# Mutating a nanobody against the toxin RelE

The target was the addiction module toxin RelE from Sphingomonadaceae.

Target sequence: MRQIEWMGSSKEDLMDMPEDVRGVFGHGLYLAQEGQRHTNAKPYGSNIELIERHDGDTYRCIYSVNIGDDIYVLHAFQKKSTSGIAVPKHVKATIDARFKAAKLLAAAKKAQSKQDI

Starting nanobody, numbered sequentially rather than by an antibody scheme: QVQLQESGGGLVQAGGSLRLSCAASGRTFRFYNMGWFRQAPGKEREFVAAISKNGDITYDADSVKGRFAISRDNAKNTVYLQMNSLKPEDTAVYYCAADFMSPLSIRREDYDYWGQGTQVTVSS

Co-folded model of the target and the binder:
Amino acid sequence: MRQIEWMGSSKEDLMDMPEDVRGVFGHGLYLAQEGQRHTNAKPYGSNIELIERHDGDTYRCIYSVNIGDDIYVLHAFQKKSTSGIAVPKHVKATIDARFKAAKLLAAAKKAQSKQDI
Amino acid sequence: QVQLQESGGGLVQAGGSLRLSCAASGRTFRFYNMGWFRQAPGKEREFVAAISKNGDITYDADSVKGRFAISRDNAKNTVYLQMNSLKPEDTAVYYCAADFMSPLSIRREDYDYWGQGTQVTVSS
């Protein structure tokens, strides 16, 4: 089973969400560990986005399945309903920075695996 | 948001057995790895046992291997610690802990939620 790698504060951020939202995102990540995709998952560039609405707020979780052998959770965040659907620049910057960090981590894990063999 | 409540502690003679239970609140229990830790007076909280969210992997501390067994029942939102062949050295407060969807860990720093603990006292 592929492991979940939480980039930056993504785990703490997701854990602060309402229980129902955590349940939806937990299920989506569980499917990803099995090589599946939640029916509500959408592309986000080369990554995958889960979206859940709860009490007038929108919650999003961005993760990658295309970096190495693991699932990398890049960002989990809340967006107030007064905003459009576009991702704010600071949120995109966080996702991009953590994507780069995830690629470095995956490369380091692959190099260590070859040394152990 | 996840609340954990331990039960089943008490006083037992050396060589005896106890079964600890930890009831979890909420609908997301199946996404948590679960662990048992213990803390004796004047000592740091130490790892005892851990079980993966789907129950397929378990870790046991060397000090309890072969004597303690962790298990879980996801339908009842409960994790168990069966403690056999108890020794006075097992006397401690036992804590249940939960870790959301991470690799299974033996480190207390990796656990997100903690119960209040249940006292286990093993008399000689």

All structures and binding outcomes described here are computational predictions, and none has been measured in an experiment.

## Step 1: Lys53Tyr

In the starting nanobody, Lys53 of CDR2 lay against the target's Tyr30 and hydrogen-bonded to its Gln33. With tyrosine in its place, computed binding went up, and this variant became the current lead.

Tyr53 kept both interactions. Elsewhere, the binder's Thr28 came to rest on the target's Glu19, while binder Phe100 lost a backbone hydrogen bond to target Lys11. A rigid aromatic ring may suit the surface of Tyr30 better than a flexible, charged chain, and its hydroxyl still offers a hydrogen bond.

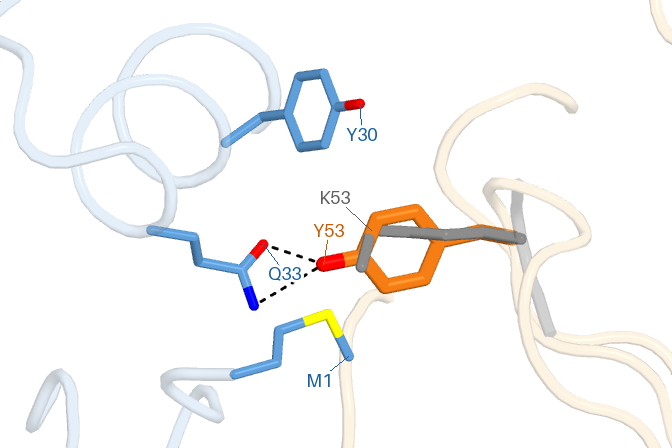
Lys53Tyr beside the target's Tyr30 and Gln33, with the old side chain in gray, the new one in orange and target residues in blue. Dashes in these pictures mark polar contacts in a single prediction; only those that persist from model to model count as bonds in the text.

## Step 2: Phe100Pro

Phe100, in CDR3, nestled against the target's Trp6, Leu14 and Met15. Replacing it with proline was predicted to be highly deleterious, and the current lead was kept.

The variant had no reliable binding pose. Proline cannot cover a hydrophobic patch as a phenyl ring does, and it also restricts the backbone, so lost packing, a distorted loop or both could have been responsible.

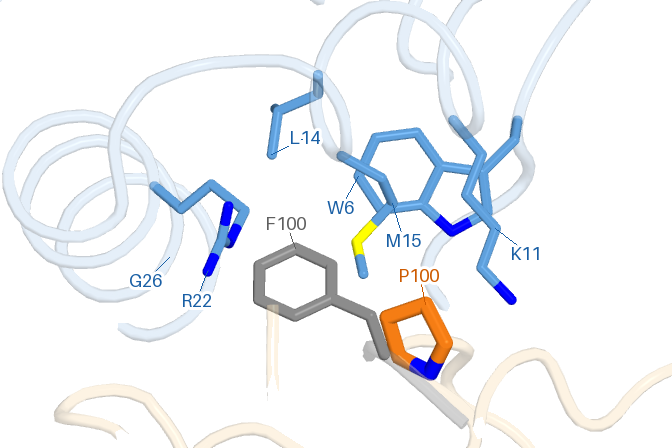
Phe100Pro, laid onto the earlier design's pose, near the target's Trp6, Leu14 and Met15.

## Step 3: Tyr53Asn/Met101Ile

Tyr53 contacted the target's Tyr30 and Gln33. In CDR3, Met101 lay across the target's Gly26, Leu29 and Tyr30 and made a backbone hydrogen bond to its Trp6. Computed binding fell steeply when both were changed, so the pair was discarded.

Asn53 held on to Gln33 but no longer covered Tyr30. Ile101 kept the backbone bond and reached the target's Ile4, Trp6, Leu29, Tyr30 and Gln33, but left Gly26. CDR1 also lost contacts with the target's Glu19 and Met15. The branched isoleucine may have seated the nanobody differently, or the missing ring at 53 may have mattered more. Either way, touching new residues did not ensure a better prediction.

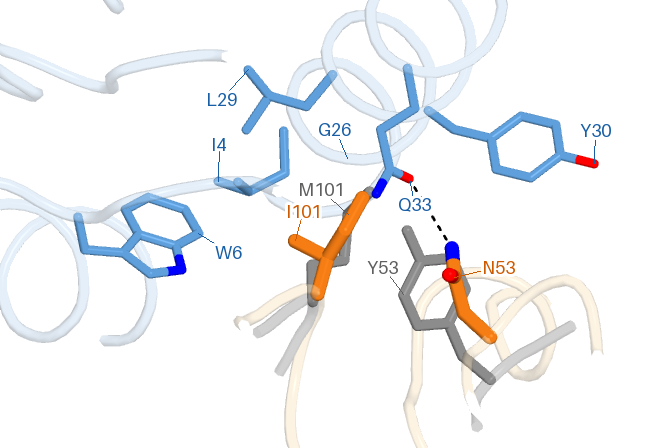
Tyr53Asn/Met101Ile among the target's Ile4, Trp6, Gly26, Leu29, Tyr30 and Gln33.

## Step 4: Asn54Gly/Pro103Ser

Asn54 in CDR2 only grazed the target's Met1 and Tyr30, while Pro103 in CDR3 rested on its Gln3. The double mutation was computed to be favorable and became the current lead.

Ser103 hydrogen-bonded to Gln3, and Gly54 stayed marginally in touch with Tyr30. The binder's Ser102 lost its hydrogen bond to the target's Trp6. A polar partner for the exposed glutamine may have helped, as may the freer backbone of glycine, but the two effects could not be separated.

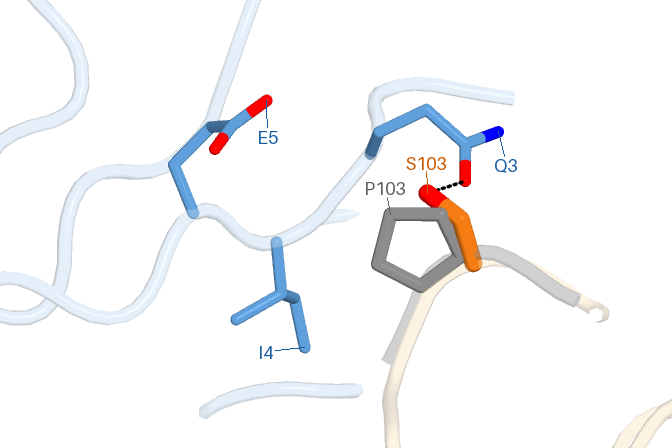
Pro103Ser next to the target's Gln3, Ile4 and Glu5.

## Step 5: Tyr32Ala/Ser103Glu

Tyr32 in CDR1 leaned on the target's Met15, and Ser103 was bonded to its Gln3. Together, these mutations were predicted to be very harmful, and neither was retained.

No convincing complex emerged. Alanine would uncover Met15, and glutamate would bring a negative charge close to the target's Glu5, so either mutation could have contributed.

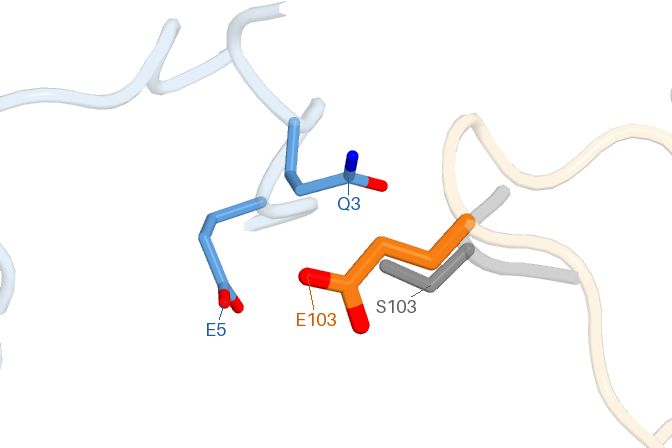
Ser103Glu, superimposed on the earlier design's pose, by the target's Gln3 and Glu5.

## Step 6: Tyr32Arg/Gly54Lys/Phe100Met

Tyr32 covered the target's Met15, and Gly54 brushed its Tyr30. Phe100 sat on the target's Trp6, Leu14 and Met15, and in the current lead it again made a backbone hydrogen bond to Lys11. Computed binding dropped sharply for the triple mutant, which was set aside.

Its placement on the target was uncertain. Two aromatic rings around Met15 had gone at once, one for a charged chain and one for a flexible hydrophobic chain, which plausibly undermined that patch. The role of Lys54 was unclear.

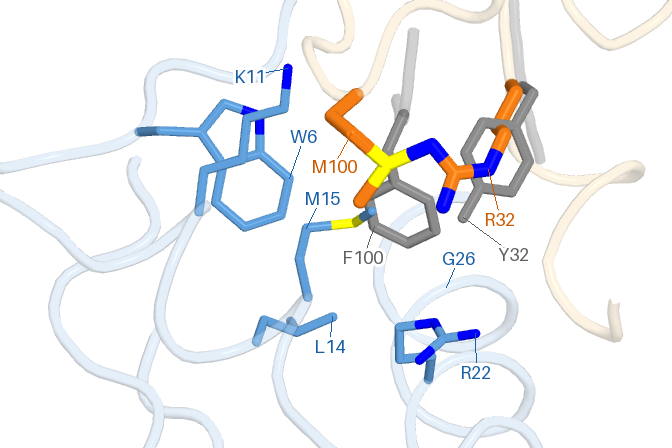
Tyr32Arg and Phe100Met, overlaid on the earlier design's pose, around the target's Trp6, Lys11, Leu14 and Met15.

## Step 7: Arg27Asn/Ser52Asn/Ser103His

Arg27 in CDR1 formed a salt bridge with the target's Asp20 and a backbone hydrogen bond to its Glu19. Ser52 in CDR2 had no lasting contact with the target, and Ser103 bonded to the target's Gln3. The combination was predicted to be beneficial, and all three mutations entered the current lead.

Asn27 preserved the backbone bond and replaced the salt bridge with a hydrogen bond to Asp20. Asn52 remained clear of the target. His103 lay against Gln3 and reached Glu5 with a hydrogen bond. Histidine's ability to both pack and donate a hydrogen bond is an appealing explanation, although it was not tested alone.

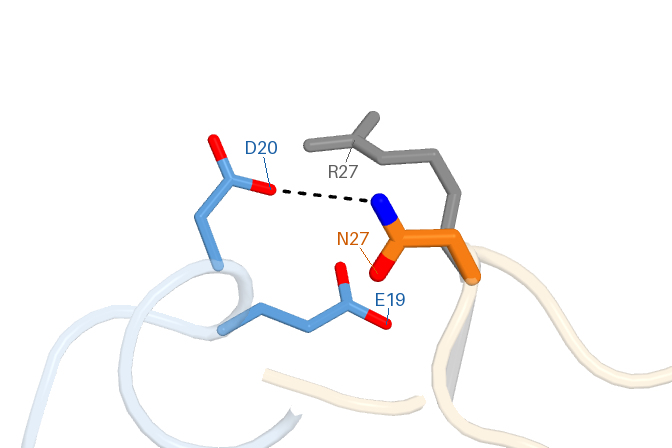
Arg27Asn facing the target's Glu19 and Asp20.

## Step 8: Gly26Glu/Tyr53Lys/Phe100Ser

The binder's Gly26 made only glancing contact with the target's Glu19. Tyr53 engaged the target's Tyr30 and Gln33, and Phe100 occupied the patch formed by Trp6, Leu14 and Met15. This set was computed to be strongly unfavorable and was not carried forward.

The modelling did not settle on a pose. Serine would leave the hydrophobic patch largely bare, lysine reversed the mutation of step 1, and Glu26 would approach a like charge on Glu19. These costs may have added up.

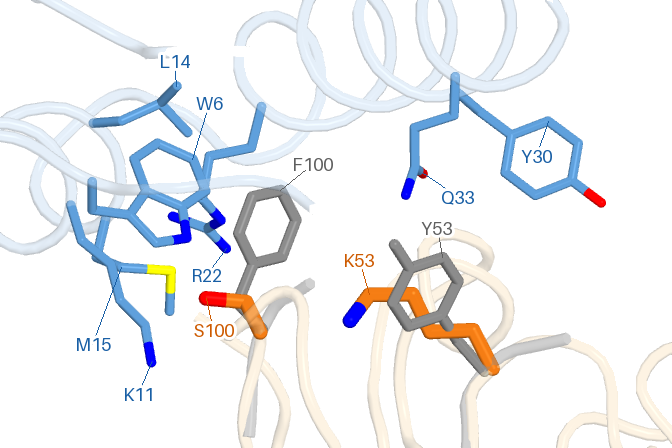
Tyr53Lys and Phe100Ser, placed on the earlier design's pose, with the target's Trp6, Leu14, Met15, Tyr30 and Gln33.

## Step 9: Asn27Tyr/Thr28Leu/Asp112Thr

Asn27 hydrogen-bonded to the target's Glu19 and Asp20. Thr28 now both rested on Glu19 and hydrogen-bonded to it, including through the backbone. In CDR3, Asp112 formed a salt bridge with the target's Lys11. Computed binding went down with these mutations, and the current lead stayed in place.

Tyr27 lay on Glu19 and bonded to its backbone but lost Asp20. Leu28 touched the target's Glu19, Arg22 and Gly23 without hydrogen bonding, and Thr112 made no stable contact. The added packing apparently did not repay the lost polar interactions.

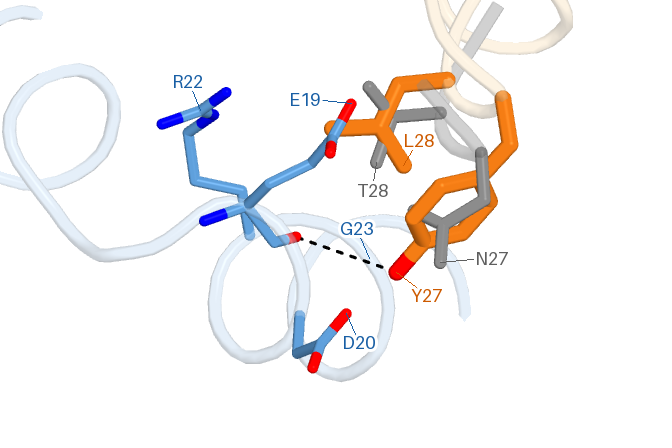
Asn27Tyr and Thr28Leu near the target's Glu19, Asp20, Arg22 and Gly23.

## Step 10: Tyr32Lys/Asp112Tyr

Tyr32 sat against the target's Met15, and Asp112 paired with its Lys11. Mutating both was predicted to be severely deleterious, so the current lead was unchanged.

No dependable pose was found. Losing the Asp112 salt bridge had been compatible with a defined complex in step 9, whereas each variant lacking Tyr32 had lost its pose. That cast suspicion on Lys32, though a bulky Tyr112 could also have interfered.

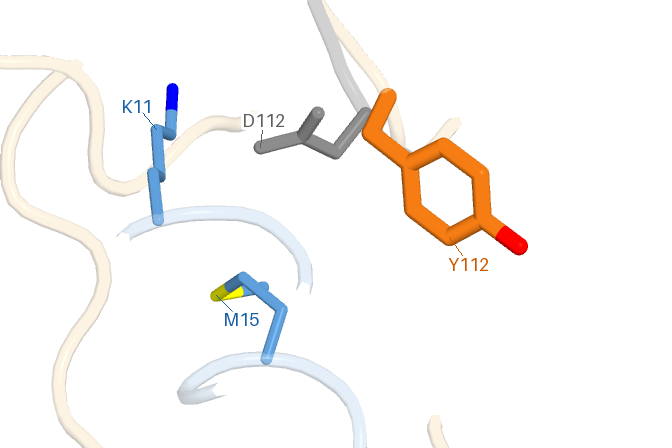
Asp112Tyr, mapped onto the earlier design's pose, beside the target's Lys11 and Met15.

## Step 11: Asn27Arg/His103Phe

Asn27 bonded to the target's Glu19 and Asp20, while His103 contacted its Gln3 and Glu5. A large fall in computed binding followed, and the pair was rejected.

Arg27 kept the backbone bond, lay against Glu19 and formed salt bridges with both acidic residues. Phe103 still rested on Gln3 but could not hydrogen-bond to Glu5. Because earlier leads had accommodated Arg27, phenylalanine seemed the likelier cause. Those leads had also lacked the Glu5 bond, however, so the contacts did not fully explain the size of the drop.

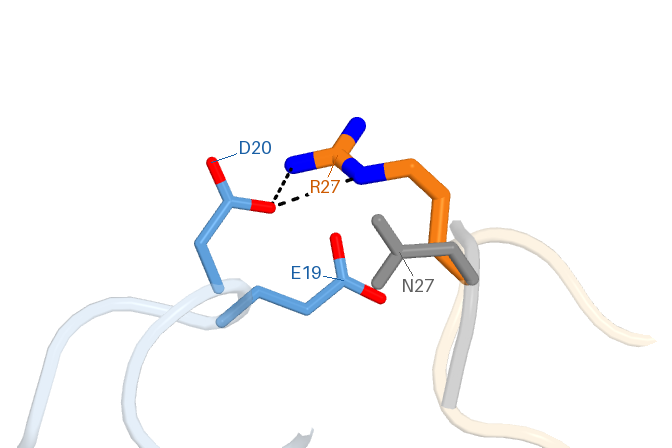
Asn27Arg alongside the target's Glu19 and Asp20.

## Step 12: Thr28Ile/Ser102Tyr/Asp110Ile

Thr28 was hydrogen-bonded to the target's Glu19. In CDR3, Ser102 hydrogen-bonded to the target's Lys11, which Asp110 only skimmed. The three mutations together were predicted to be highly harmful and were dropped.

Ile28 touched the target's Glu19 and Arg22 without hydrogen bonds, Tyr102 only brushed its Ile4, Trp6 and Lys11, and Ile110 had no persistent contact. The binder's Met101 reached the target's Ile4, but Tyr32 left Met15 and Asp112 lost its salt bridge to Lys11. A large ring in place of a small serine may have displaced CDR3 and disturbed these other contacts.

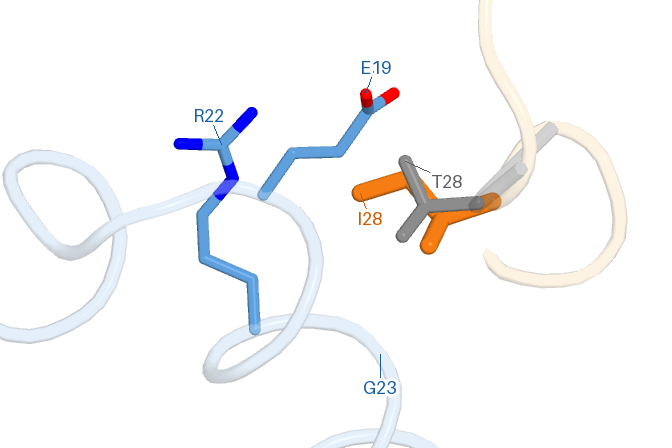
Thr28Ile close to the target's Glu19, Arg22 and Gly23.

## Step 13: Phe31Tyr/Met101Ala/His103Ser

Phe31 in CDR1 lay on the target helix at Gly23, Gly26 and His27. Met101 covered the target's Gly26, Leu29 and Tyr30 and bonded to Trp6 through the backbone, and His103 met the target's Gln3 and Glu5. This variant was computed to be very unfavorable, leaving the current lead as it was.

Its binding mode could not be predicted with confidence. Serine at 103 had been accommodated in step 4, which pointed toward the other mutations. Alanine would leave a gap where methionine had been, and the extra hydroxyl of Tyr31 might not fit against the helix.

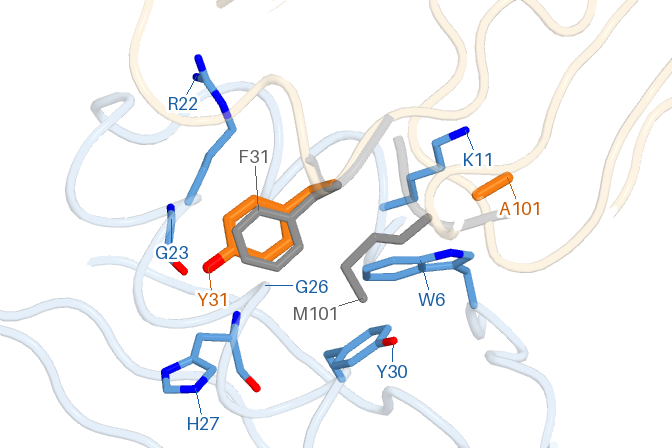
Phe31Tyr and Met101Ala, set onto the earlier design's pose, with the target's Trp6, Gly23, Gly26, His27 and Tyr30.

## Step 14: Asn27His/Thr28Lys/His103Asp

Asn27 and Thr28 held the target's Glu19, Asn27 also bonded to its Asp20, and His103 contacted its Gln3 and Glu5. Computed binding declined greatly, and none of the mutations was kept.

Again there was no trustworthy pose. Like glutamate in step 5, Asp103 may have been repelled by Glu5. The larger side chains at 27 and 28 could also have disrupted the hydrogen bonding of CDR1.

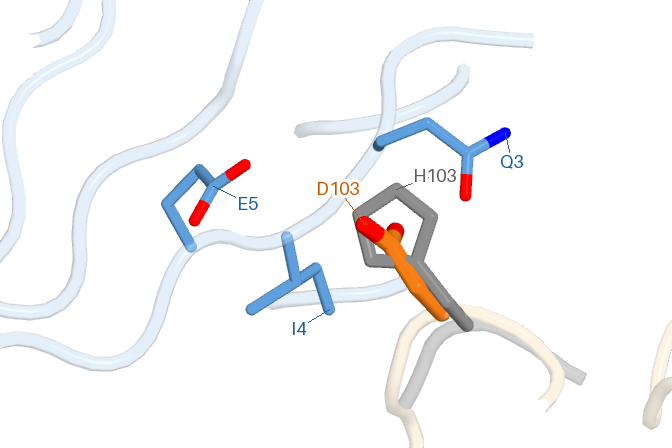
His103Asp near the target's Gln3, Ile4 and Glu5.

## Step 15: Thr28Ile

Thr28 packed against the target's Glu19 and hydrogen-bonded to it. On its own, the change to isoleucine was predicted to be deleterious, and threonine was retained.

Ile28 touched the target's Glu19 and Arg22, but the hydrogen bonds disappeared. Both residues are branched near the backbone, so the threonine hydroxyl was probably the useful feature. The drop was smaller than in step 12, suggesting that Ser102Tyr, Asp110Ile or both had added to the loss there.

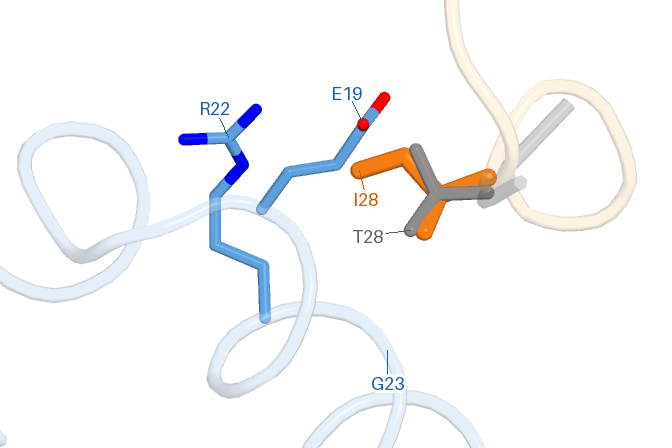
Thr28Ile with the target's Glu19, Arg22 and Gly23.

## The resulting design

The best design overall came from step 7 and differed from the start by Arg27Asn/Ser52Asn/Lys53Tyr/Asn54Gly/Pro103His. Its computed binding was far above that of the starting nanobody, and its interface was predicted with confidence.

Final sequence: QVQLQESGGGLVQAGGSLRLSCAASGNTFRFYNMGWFRQAPGKEREFVAAINYGGDITYDADSVKGRFAISRDNAKNTVYLQMNSLKPEDTAVYYCAADFMSHLSIRREDYDYWGQGTQVTVSS

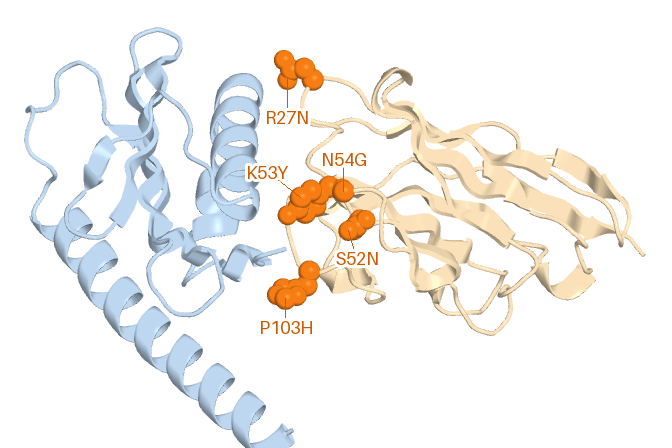
The whole final complex, with the target in pale blue, the binder in pale orange and the side chains that differ from the start as orange spheres.

## What the predictions favored against RelE

The predictions favored a hydrophobic center, with binder Phe100 on the target's Trp6, Leu14 and Met15, binder Tyr32 and Tyr113 on Met15, and binder Phe31 and Met101 along the target helix from Gly23 to Tyr30. Beside these, binder Tyr53 offered a ring to the target's Tyr30 and a hydrogen bond to its Gln33. Only positions 53, 100 and 28 were mutated alone, so the other preferences were less certain.

Around that center, the predictions favored well-matched polar groups. Binder Asn27 and Thr28 supplied small hydrogen-bonding side chains for the target's Glu19 and Asp20. Binder Asp99, Ser102 and Asp112 surrounded the target's Lys11, and binder His103 suited its Gln3 and Glu5.

The computed outcomes argued against replacing the rings at 32, 53 and 100, shortening or branching Met101, or putting a bulky residue at 102. They also disfavored acidic residues or phenylalanine at 103, and trading the hydroxyl of Thr28 for a purely hydrophobic side chain.